The binder covers a mostly helical surface of its target, a bacterial PIG-L family deacetylase, where aromatic side chains lie among small and polar ones. It is a 77-residue minibinder that meets this surface with its first and third helices and its tail.

Target sequence: MKVIAVSPHLDDAAFSVGGALAVFASAGHDVTVLTCFTGSVDRPTGFALTCQTDKGLAPDADYLALRREEDRGAQAVLGARLIHLPLVEAPYRGYDSAPALFAGVRDDDDVWRDLVEQLRPVEADLWLAPQGLGAHVDHLQVVRAVAALQRPTAWWRDAPYVLRAPDSQPSPDLPVGLTAVPLTADRGRRADACACYATQLGFQFGGELQMREALAGLDEVVLADVLAGAMLAA

Starting binder: DEEAEEYFWNFIREKKERARDFLFGDPTEEEAERFFDRLREEVAEEARRSDDPEVGARWFDDFSQSLDNFEYFFFYI

In silico complex, binder last:
């Protein structure tokens, strides 16, 4: 079976479904993690620069190049292949504050259309994508793009947002008629893959040990359509 | 000035780490605001002492934005 996980950022798939991805890869499935927003941006300013220096990177560092290298390590731990799309993250698309990242997709930001064009030629038997829990605008763009493609899809609970805001609702762009399916997950492999994202661990969790503690009890439950549910049962 | 940039980058990085570490100790929002106000004053004083006031002001703004963002992520997300 060909499985594709469509990750908004470099880390989201590992945090949210890395355990199941490792199980799929160990079972001999062809697993790819495709990450959407990985493009380097030269000389960032304002909020975008702050996002980088918050993670301990100097202003002149190629922040996304470092994060792409972290992702190569993480996918190797999971046994997944990777694809990095050249689209740039929300801070480089006019979102200039933390509240702006969660306050709704800007009217002039239609990056989901570019994402649809990038994803259209990709073939897989099972698609995994975020639900948009937490309402980060980049996650919402991915939901919209994947929903528009109408592929057999299972929708993951966005970590770490699922831990912080358990009452958060999925994007309204999710299809109707979905069923909750708990996934068999290699939690040790998930933790080891997540540990590769060294630039993100201090910010997201307070460190690697804290990440391992926070994720230890995290179940990987997806919302699946009928076709995706059949693929998960096979 | 490259020397001032490097100095402030190292200074600010340390202060951002202290701010994050404090938040992961589960303070109340009021406790966090008080601690963040103290950190802002430390950075503001260092910026005032700088031989390069444009660099100092820029890094103070970066740090102040970081504290606002950290508070938002920890208490409102």
């Amino acid at each position: 079976m060909k499985v594709i996980a469509v990750s908004p950022h470099l880390d989201d798939a590992a945090f949210s479904v890395g355990g199941a991805l490792a199980v799929f890869a160990s079972a001999g499935h062809d697993v790819t993690v495709l990450t959407c927003f990985t493009g380097s941006v030269d000389r960032p300013t304002g909020f975008a620069l702050t996002c980088q220096t918050d993670k301990g990177l100097a202003p002149d560092a190629d922040y996304l190049a470092l994060r792409r290298e972290e992702d190569r390590g993480a996918q190797a731990v999971l046994g997944a292949r990777l694809i990095h799309l050249p689209l740039v993250e929300a801070p480089y698309r006019g979102y200039d504050s933390a509240p702006a990242l969660f306050a709704g997709v800007r009217d002039d930001d239609d990056v989901w259309r570019d994402l649809v064009e990038q994803l259209r030629p990709v073939e897989a038997d099972l698609w995994l994508a975020p639900q948009g829990l937490g309402a980060h605008v980049d996650h919402l763009q991915v939901v919209r793009a994947v929903a528009a493609l109408q592929r057999p899809t299972a929708w993951w609970r966005d970590a770490p947002y699922v831990l912080r805001a358990p009452d958060s609702q999925p994007s309204p762009d999710l299809p109707v008629g979905l069923t909750a399916v708990p996934l068999t997950a290699d939690r040790g492999r998930r933790a080891d893959a997540c540990a590769c994202y060294a630039t993100q661990l201090g910010f997201q969790f307070g460190g690697e040990l804290q990440m391992r503690e926070a994720l230890a009890g995290l179940d990987e439950v997806v919302l699946a359509d009928v076709l995706a549910g059949a693929m998960l049962a096979a | 000035d490259e020397e001032a940039e490097e100095y402030f980058w190292n200074f600010i990085r340390e202060k951002k780490e202290r701010a994050r570490d404090f938040l992961f100790g589960d303070p109340t929002e009021e406790e966090a605001e008080r601690f963040f106000d103290r950190l802002r004053e430390e950075v503001a004083e260092e910026a005032r002492r700088s031989d390069d006031p444009e660099v100092g002001a820029r890094w103070f703004d970066d740090f102040s934005q970081s504290l606002d963002n950290f508070e938002y992520f920890f208490f409102y997300i």

Every structure and effect described here is a model's prediction, unverified by experiment. Each variant is compared with the baseline, the best design so far. Mutations are always in the binder, and the residues they touch are the target's.

## Position 65

Gln65, in the third helix, rests against the target's Phe47 and Thr50 and hydrogen-bonds to the threonine. Could glutamine 65 to leucine boost predicted binding?

Prediction: Yes, it likely does, and this variant becomes the baseline. Leucine keeps both neighbours without the hydrogen bond, while the binder's Asn69 gains one to Thr50. A nonpolar side chain may suit the ring of Phe47, though nearby contacts shift too.

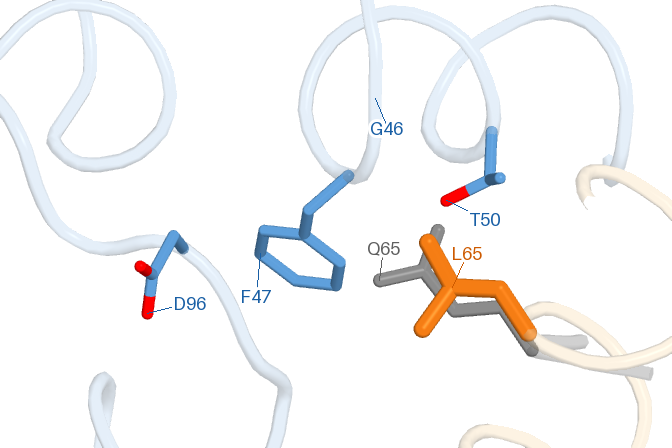
Glutamine 65 to leucine beside Phe47 and Thr50, with the old side chain gray, the new one orange and the target's residues blue. These views use one predicted model apiece and draw its polar contacts as dashes; the discussion ignores those that don't recur across predictions.

## Positions 72 and 77

Tyr72, in the third helix, lies on the target's Ala98, Pro99 and Phe102; Ile77, at the tail, touches Phe102 and Tyr161. Is affinity predicted to rise or fall with tyrosine 72 to tryptophan and isoleucine 77 to phenylalanine?

Prediction: It rises, and both mutations are kept. Tryptophan holds the same partners, while phenylalanine also reaches Gly134, Arg164 and Ala165. Larger rings plausibly cover this patch better, but neither mutation can claim the gain alone.

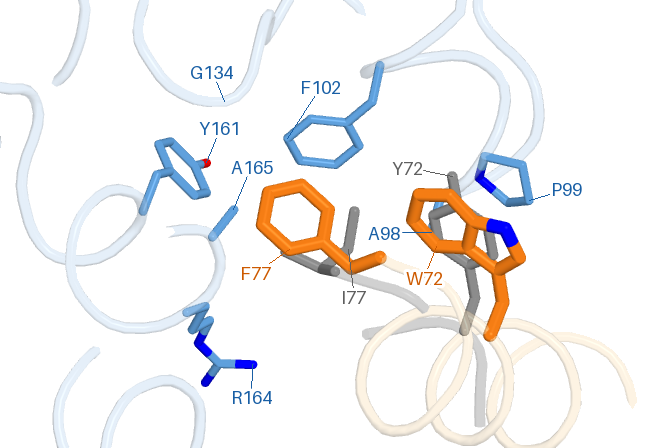
Tyrosine 72 to tryptophan and isoleucine 77 to phenylalanine, near Pro99, Phe102, Tyr161 and Arg164.

## Positions 24 and 70

Phe24, in the first helix, sits against the target's Gln204, Phe205 and Gly206; Phe70, in the third, meets Asp54 and Phe203. How is modelled binding affected by phenylalanine 24 to serine and phenylalanine 70 to lysine?

Prediction: Very negatively. The model cannot place the binder with confidence. Losing two rings probably strips away important nonpolar packing, though either mutation could be responsible.

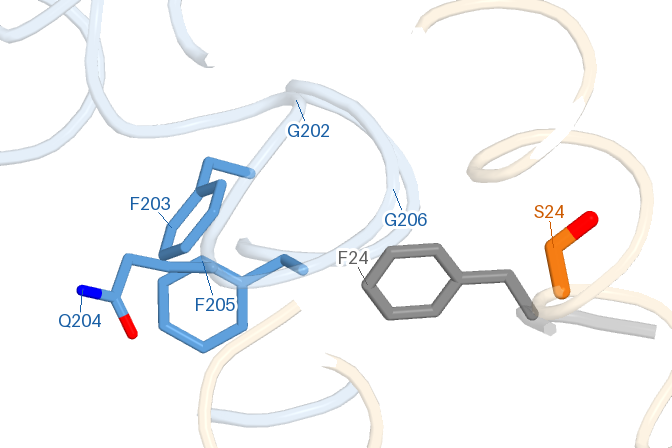
Phenylalanine 24 to serine near Gln204, Phe205 and Gly206, laid onto the baseline's pose.

## Positions 2 and 16

In the first helix, Glu2 has no lasting contact, while Lys16 hydrogen-bonds to the target's Thr53 and forms a salt bridge with Asp54. With glutamate 2 to alanine and lysine 16 to valine, is predicted binding tightened or loosened?

Prediction: Seemingly neither, so the baseline stands. Alanine stays clear of the target, and valine leans on Asp54. The salt bridge appears dispensable, perhaps because water competes for both charges.

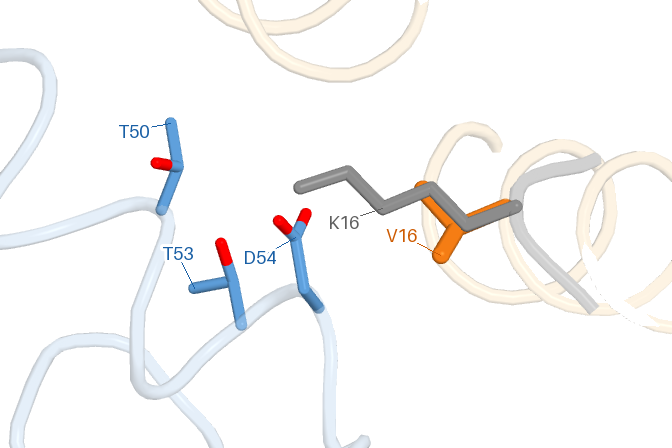
Lysine 16 to valine beside Thr53 and Asp54.

## Position 77

Phe77 lies among the target's Phe102, Gly134, Tyr161, Arg164 and Ala165. Is the phenylalanine 77 to glutamate variant expected to keep, gain or lose binding?

Prediction: It is likely to lose binding and is set aside. Glutamate only grazes Phe102, Tyr161 and Arg164. A negative charge near the arginine apparently cannot replace a ring's broad contact.

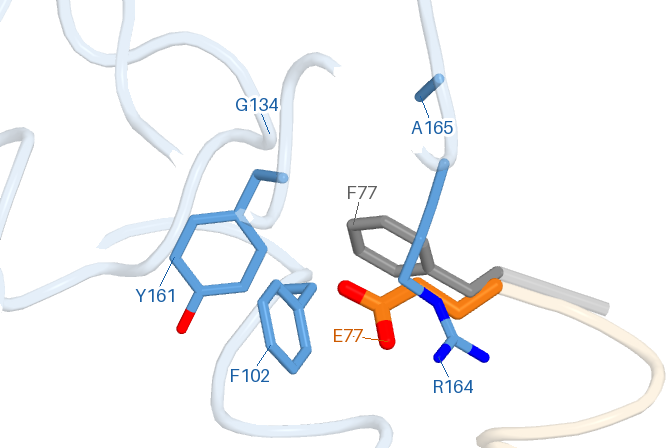
Phenylalanine 77 to glutamate near Phe102, Tyr161 and Arg164.

## Position 16

The baseline's Lys16 still pairs with the target's Thr53 and Asp54. Will the target be bound less tightly in the model after lysine 16 to aspartate?

Prediction: Yes, less tightly, so lysine stays. Aspartate hardly reaches either partner. Since neutral valine is tolerated, the likely trouble is a negative charge facing Asp54.

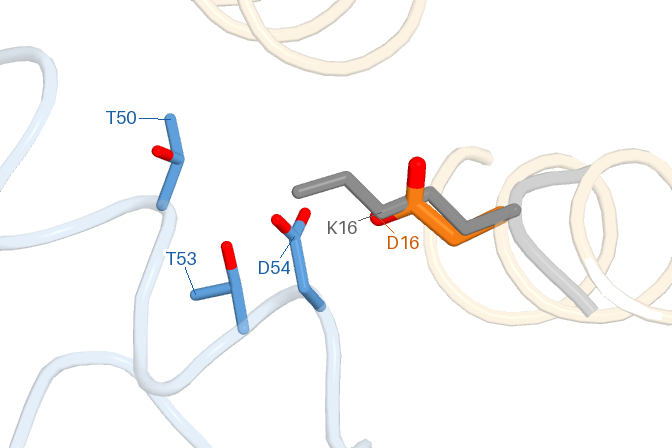
Lysine 16 to aspartate beside Thr53 and Asp54.

## Positions 16, 20, 62 and 73

Near Lys16, Arg20 hydrogen-bonds to the backbone of the target's Asp54 and touches Gly202. In the third helix, Asp62 hydrogen-bonds to Thr50 and Thr53, and Phe73 meets Phe102, Tyr161 and Arg164. Could lysine 16 to arginine, arginine 20 to glutamine, aspartate 62 to methionine and phenylalanine 73 to alanine improve predicted binding?

Prediction: No, they likely reduce it sharply, and none is kept. Arginine bonds to the backbone of Thr53 and Asp54, glutamine skims Asp54 and Phe203, methionine finds Leu49, and alanine loses steady contact. The missing ring is a plausible culprit, though not an isolated one.

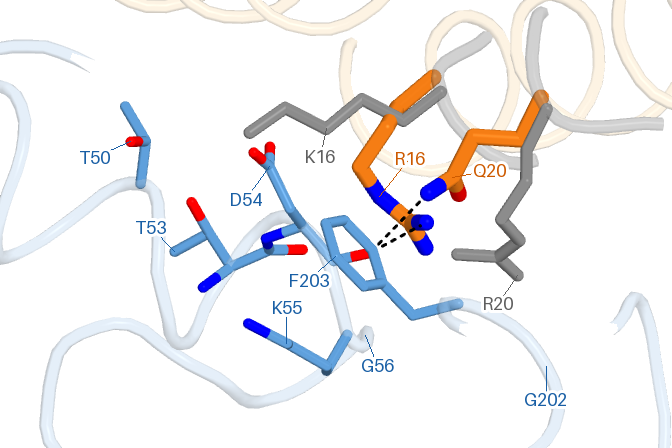
Lysine 16 to arginine and arginine 20 to glutamine near Thr53, Asp54, Gly202 and Phe203.

## Position 66

Ser66, in the third helix, hydrogen-bonds to the target's Asp54. Does serine 66 to valine gain or lose predicted affinity?

Prediction: It loses a great deal, leaving no reliable bound arrangement, so serine stays. Valine cannot replace the hydroxyl's hydrogen bond, and its branched shape may crowd the aspartate.

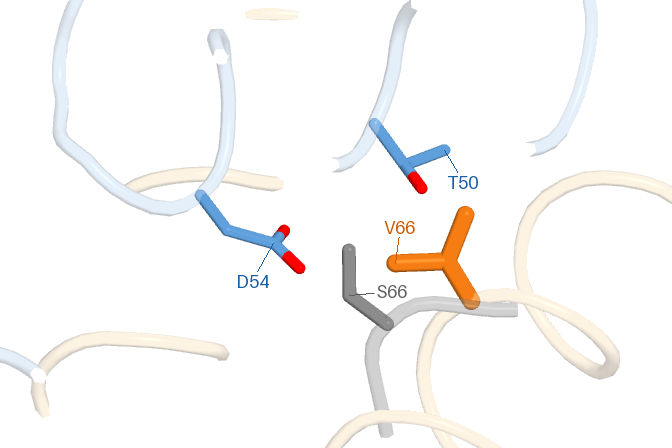
Serine 66 to valine beside Thr50 and Asp54.

## Positions 16, 20, 62 and 76

Lys16, Arg20 and Asp62 make polar bonds to the target's Thr50, Thr53 and Asp54, while Tyr76, in the third helix, has no regular partner. How does modelled binding respond to lysine 16 to valine, arginine 20 to isoleucine, aspartate 62 to leucine and tyrosine 76 to glutamine?

Prediction: Positively, and all four enter the baseline. Valine rests on Asp54, isoleucine brushes Asp54, Gly202 and Phe203, leucine settles against Gly46 and Thr50, and glutamine remains free. The binder's Phe24 and Phe73 also pick up Phe203. Nonpolar packing may outweigh the lost bonds, but the credit belongs to the set.

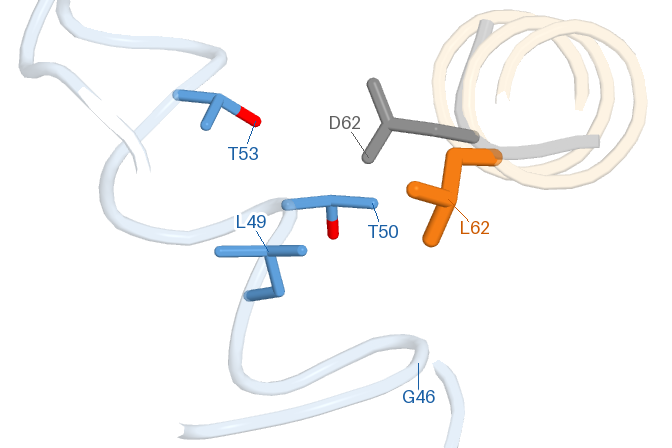
Aspartate 62 to leucine near Gly46, Thr50 and Thr53.

## Positions 20, 72, 73 and 77

Ile20 makes only light contact, while Trp72, Phe73 and Phe77 surround the target's Phe102. With isoleucine 20 to valine, tryptophan 72 to valine, phenylalanine 73 to aspartate and phenylalanine 77 to asparagine, is the predicted hold tighter or looser?

Prediction: Much looser, by the look of it, and the baseline stands. Val20 remains marginal, Val72 keeps only Pro99, Asp73 grazes Ala98 and Phe203, and Asn77 makes no stable contact. Uncovering Phe102 and Tyr161 probably explains much of the loss.

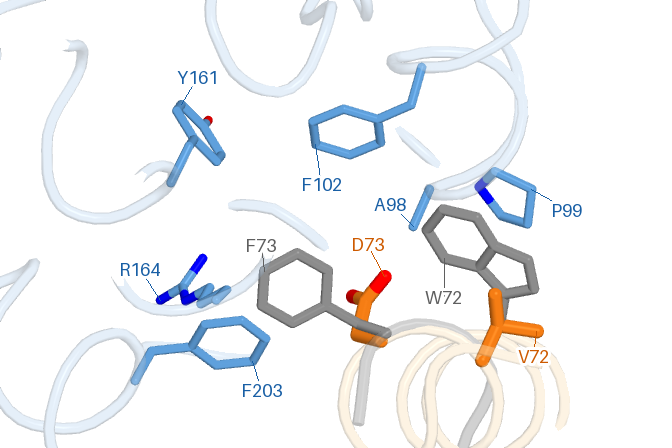
Tryptophan 72 to valine and phenylalanine 73 to aspartate near Pro99, Phe102, Tyr161 and Phe203.

## Position 9

Trp9, in the first helix, covers the target's Thr53 and the loop from Gly56 to Pro59. Should we expect tryptophan 9 to leucine to keep, gain or lose binding?

Prediction: It is likely to keep it, but without a gain tryptophan stays. Leucine retains every partner except Pro59, suggesting that a smaller nonpolar side chain suffices.

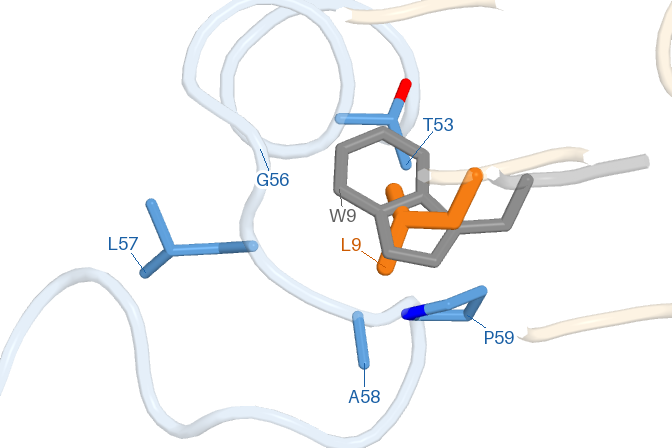
Tryptophan 9 to leucine against Thr53 and the Gly56 to Pro59 loop.

## Positions 16, 66, 70 and 77

Val16, Ser66 and Phe70 converge on the target's Asp54, and Phe77 touches Phe102, Tyr161 and Arg164. Will predicted binding be less tight after valine 16 to tryptophan, serine 66 to histidine, phenylalanine 70 to asparagine and phenylalanine 77 to arginine?

Prediction: Yes, far less tight, and none is adopted. Tryptophan hydrogen-bonds to the backbone of Asp54, and histidine to Thr53 and Asp54. Asparagine keeps only Phe203, and arginine brings a like charge close to Arg164. Repulsion and lost rings may overwhelm the new bonds.

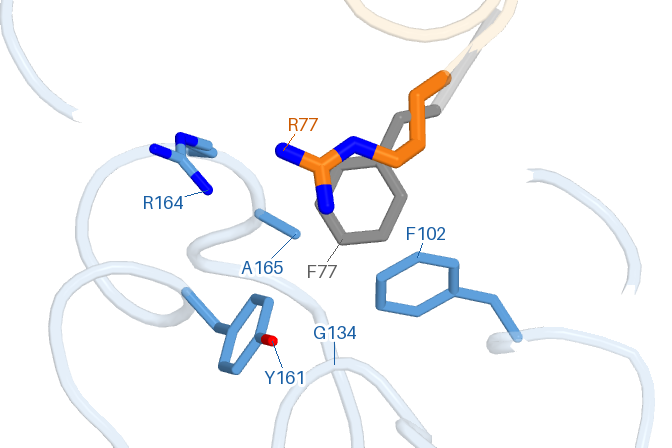
Phenylalanine 77 to arginine near Phe102, Tyr161 and Arg164.

## Positions 4, 9, 65 and 70

Ala4, in the first helix, has no steady partner. Trp9 covers the target's Gly56 loop, Leu65 touches Phe47, and Phe70 meets Asp54 and Phe203. Could alanine 4 to valine, tryptophan 9 to phenylalanine, leucine 65 to glutamine and phenylalanine 70 to glutamine strengthen modelled binding?

Prediction: No, they likely weaken it severely, and the set is dropped. No trustworthy complex emerges. Every variant replacing Phe70 fares badly, which makes that mutation a suspect, although it never occurs alone.

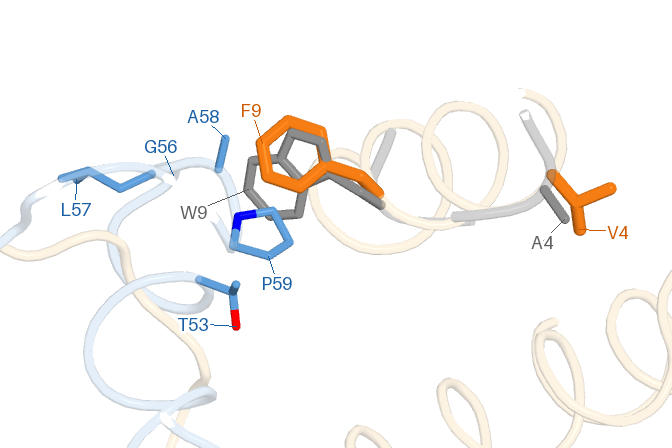
Tryptophan 9 to phenylalanine and alanine 4 to valine, laid onto the baseline's pose, with Thr53 and the Gly56 to Pro59 loop drawn.

## Position 65 on its own

Leu65 now touches just the target's Phe47. Does leucine 65 to glutamine alone gain or lose predicted affinity?

Prediction: Neither, and leucine remains. Glutamine also lies against Phe47, so this mutation alone does not explain the preceding loss. Leucine's earlier advantage seems to depend on context, perhaps fading once the binder's Leu62 covers Thr50.

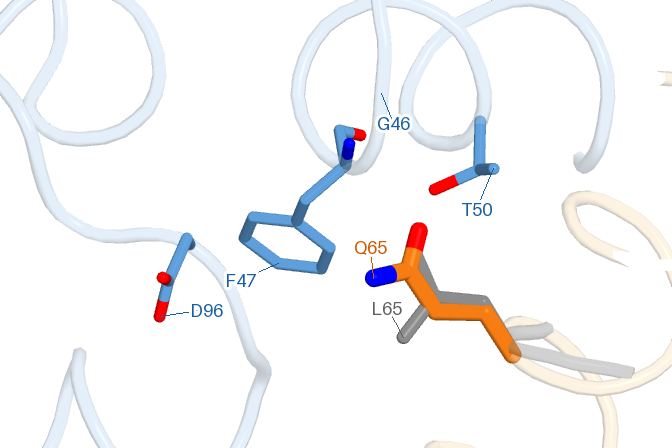
Leucine 65 to glutamine beside Phe47 and Thr50.

## Position 13

Arg13, in the first helix, leans on the target's Gly56. How is predicted binding affected by arginine 13 to glutamine?

Prediction: It isn't, really, so arginine stays. Glutamine hydrogen-bonds to the backbone of Gly56, apparently an even trade for the arginine's packing.

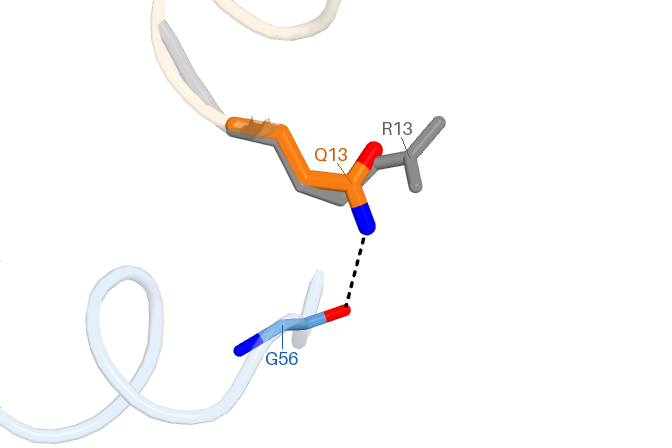
Arginine 13 to glutamine beside Gly56.

## What the target wants

The best design carries Val16, Ile20, Leu62, Leu65, Trp72, Gln76 and Phe77. Its interface is modelled with confidence, and it is predicted to bind far better than the start.

Final binder: DEEAEEYFWNFIREKVERAIDFLFGDPTEEEAERFFDRLREEVAEEARRSDDPEVGARWFDLFSLSLDNFEWFFFQF

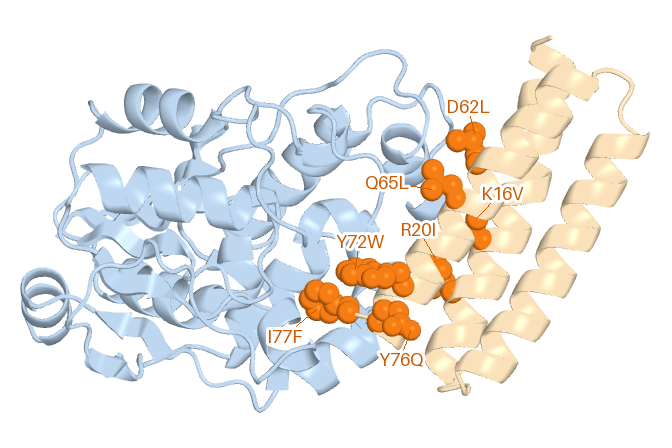
The whole final complex, with the target pale blue, the binder pale orange and side chains that differ from the start as orange spheres.

The predictions favor aromatic side chains at binder positions 72, 73 and 77, around the target's Phe102 and Tyr161, and at 24 and 70, beside its Phe203. Of these, only 77 is tested alone. They also favor serine at 66, hydrogen-bonded to the target's Asp54, and, as a group, aliphatic residues at 16, 20 and 62. Position 9 accepts tryptophan or leucine, 13 arginine or glutamine, and 65, in the final setting, leucine or glutamine.

They argue against a negative charge at 16, valine at 66, glutamate and probably arginine at 77, and trading the interface's rings for small or polar side chains.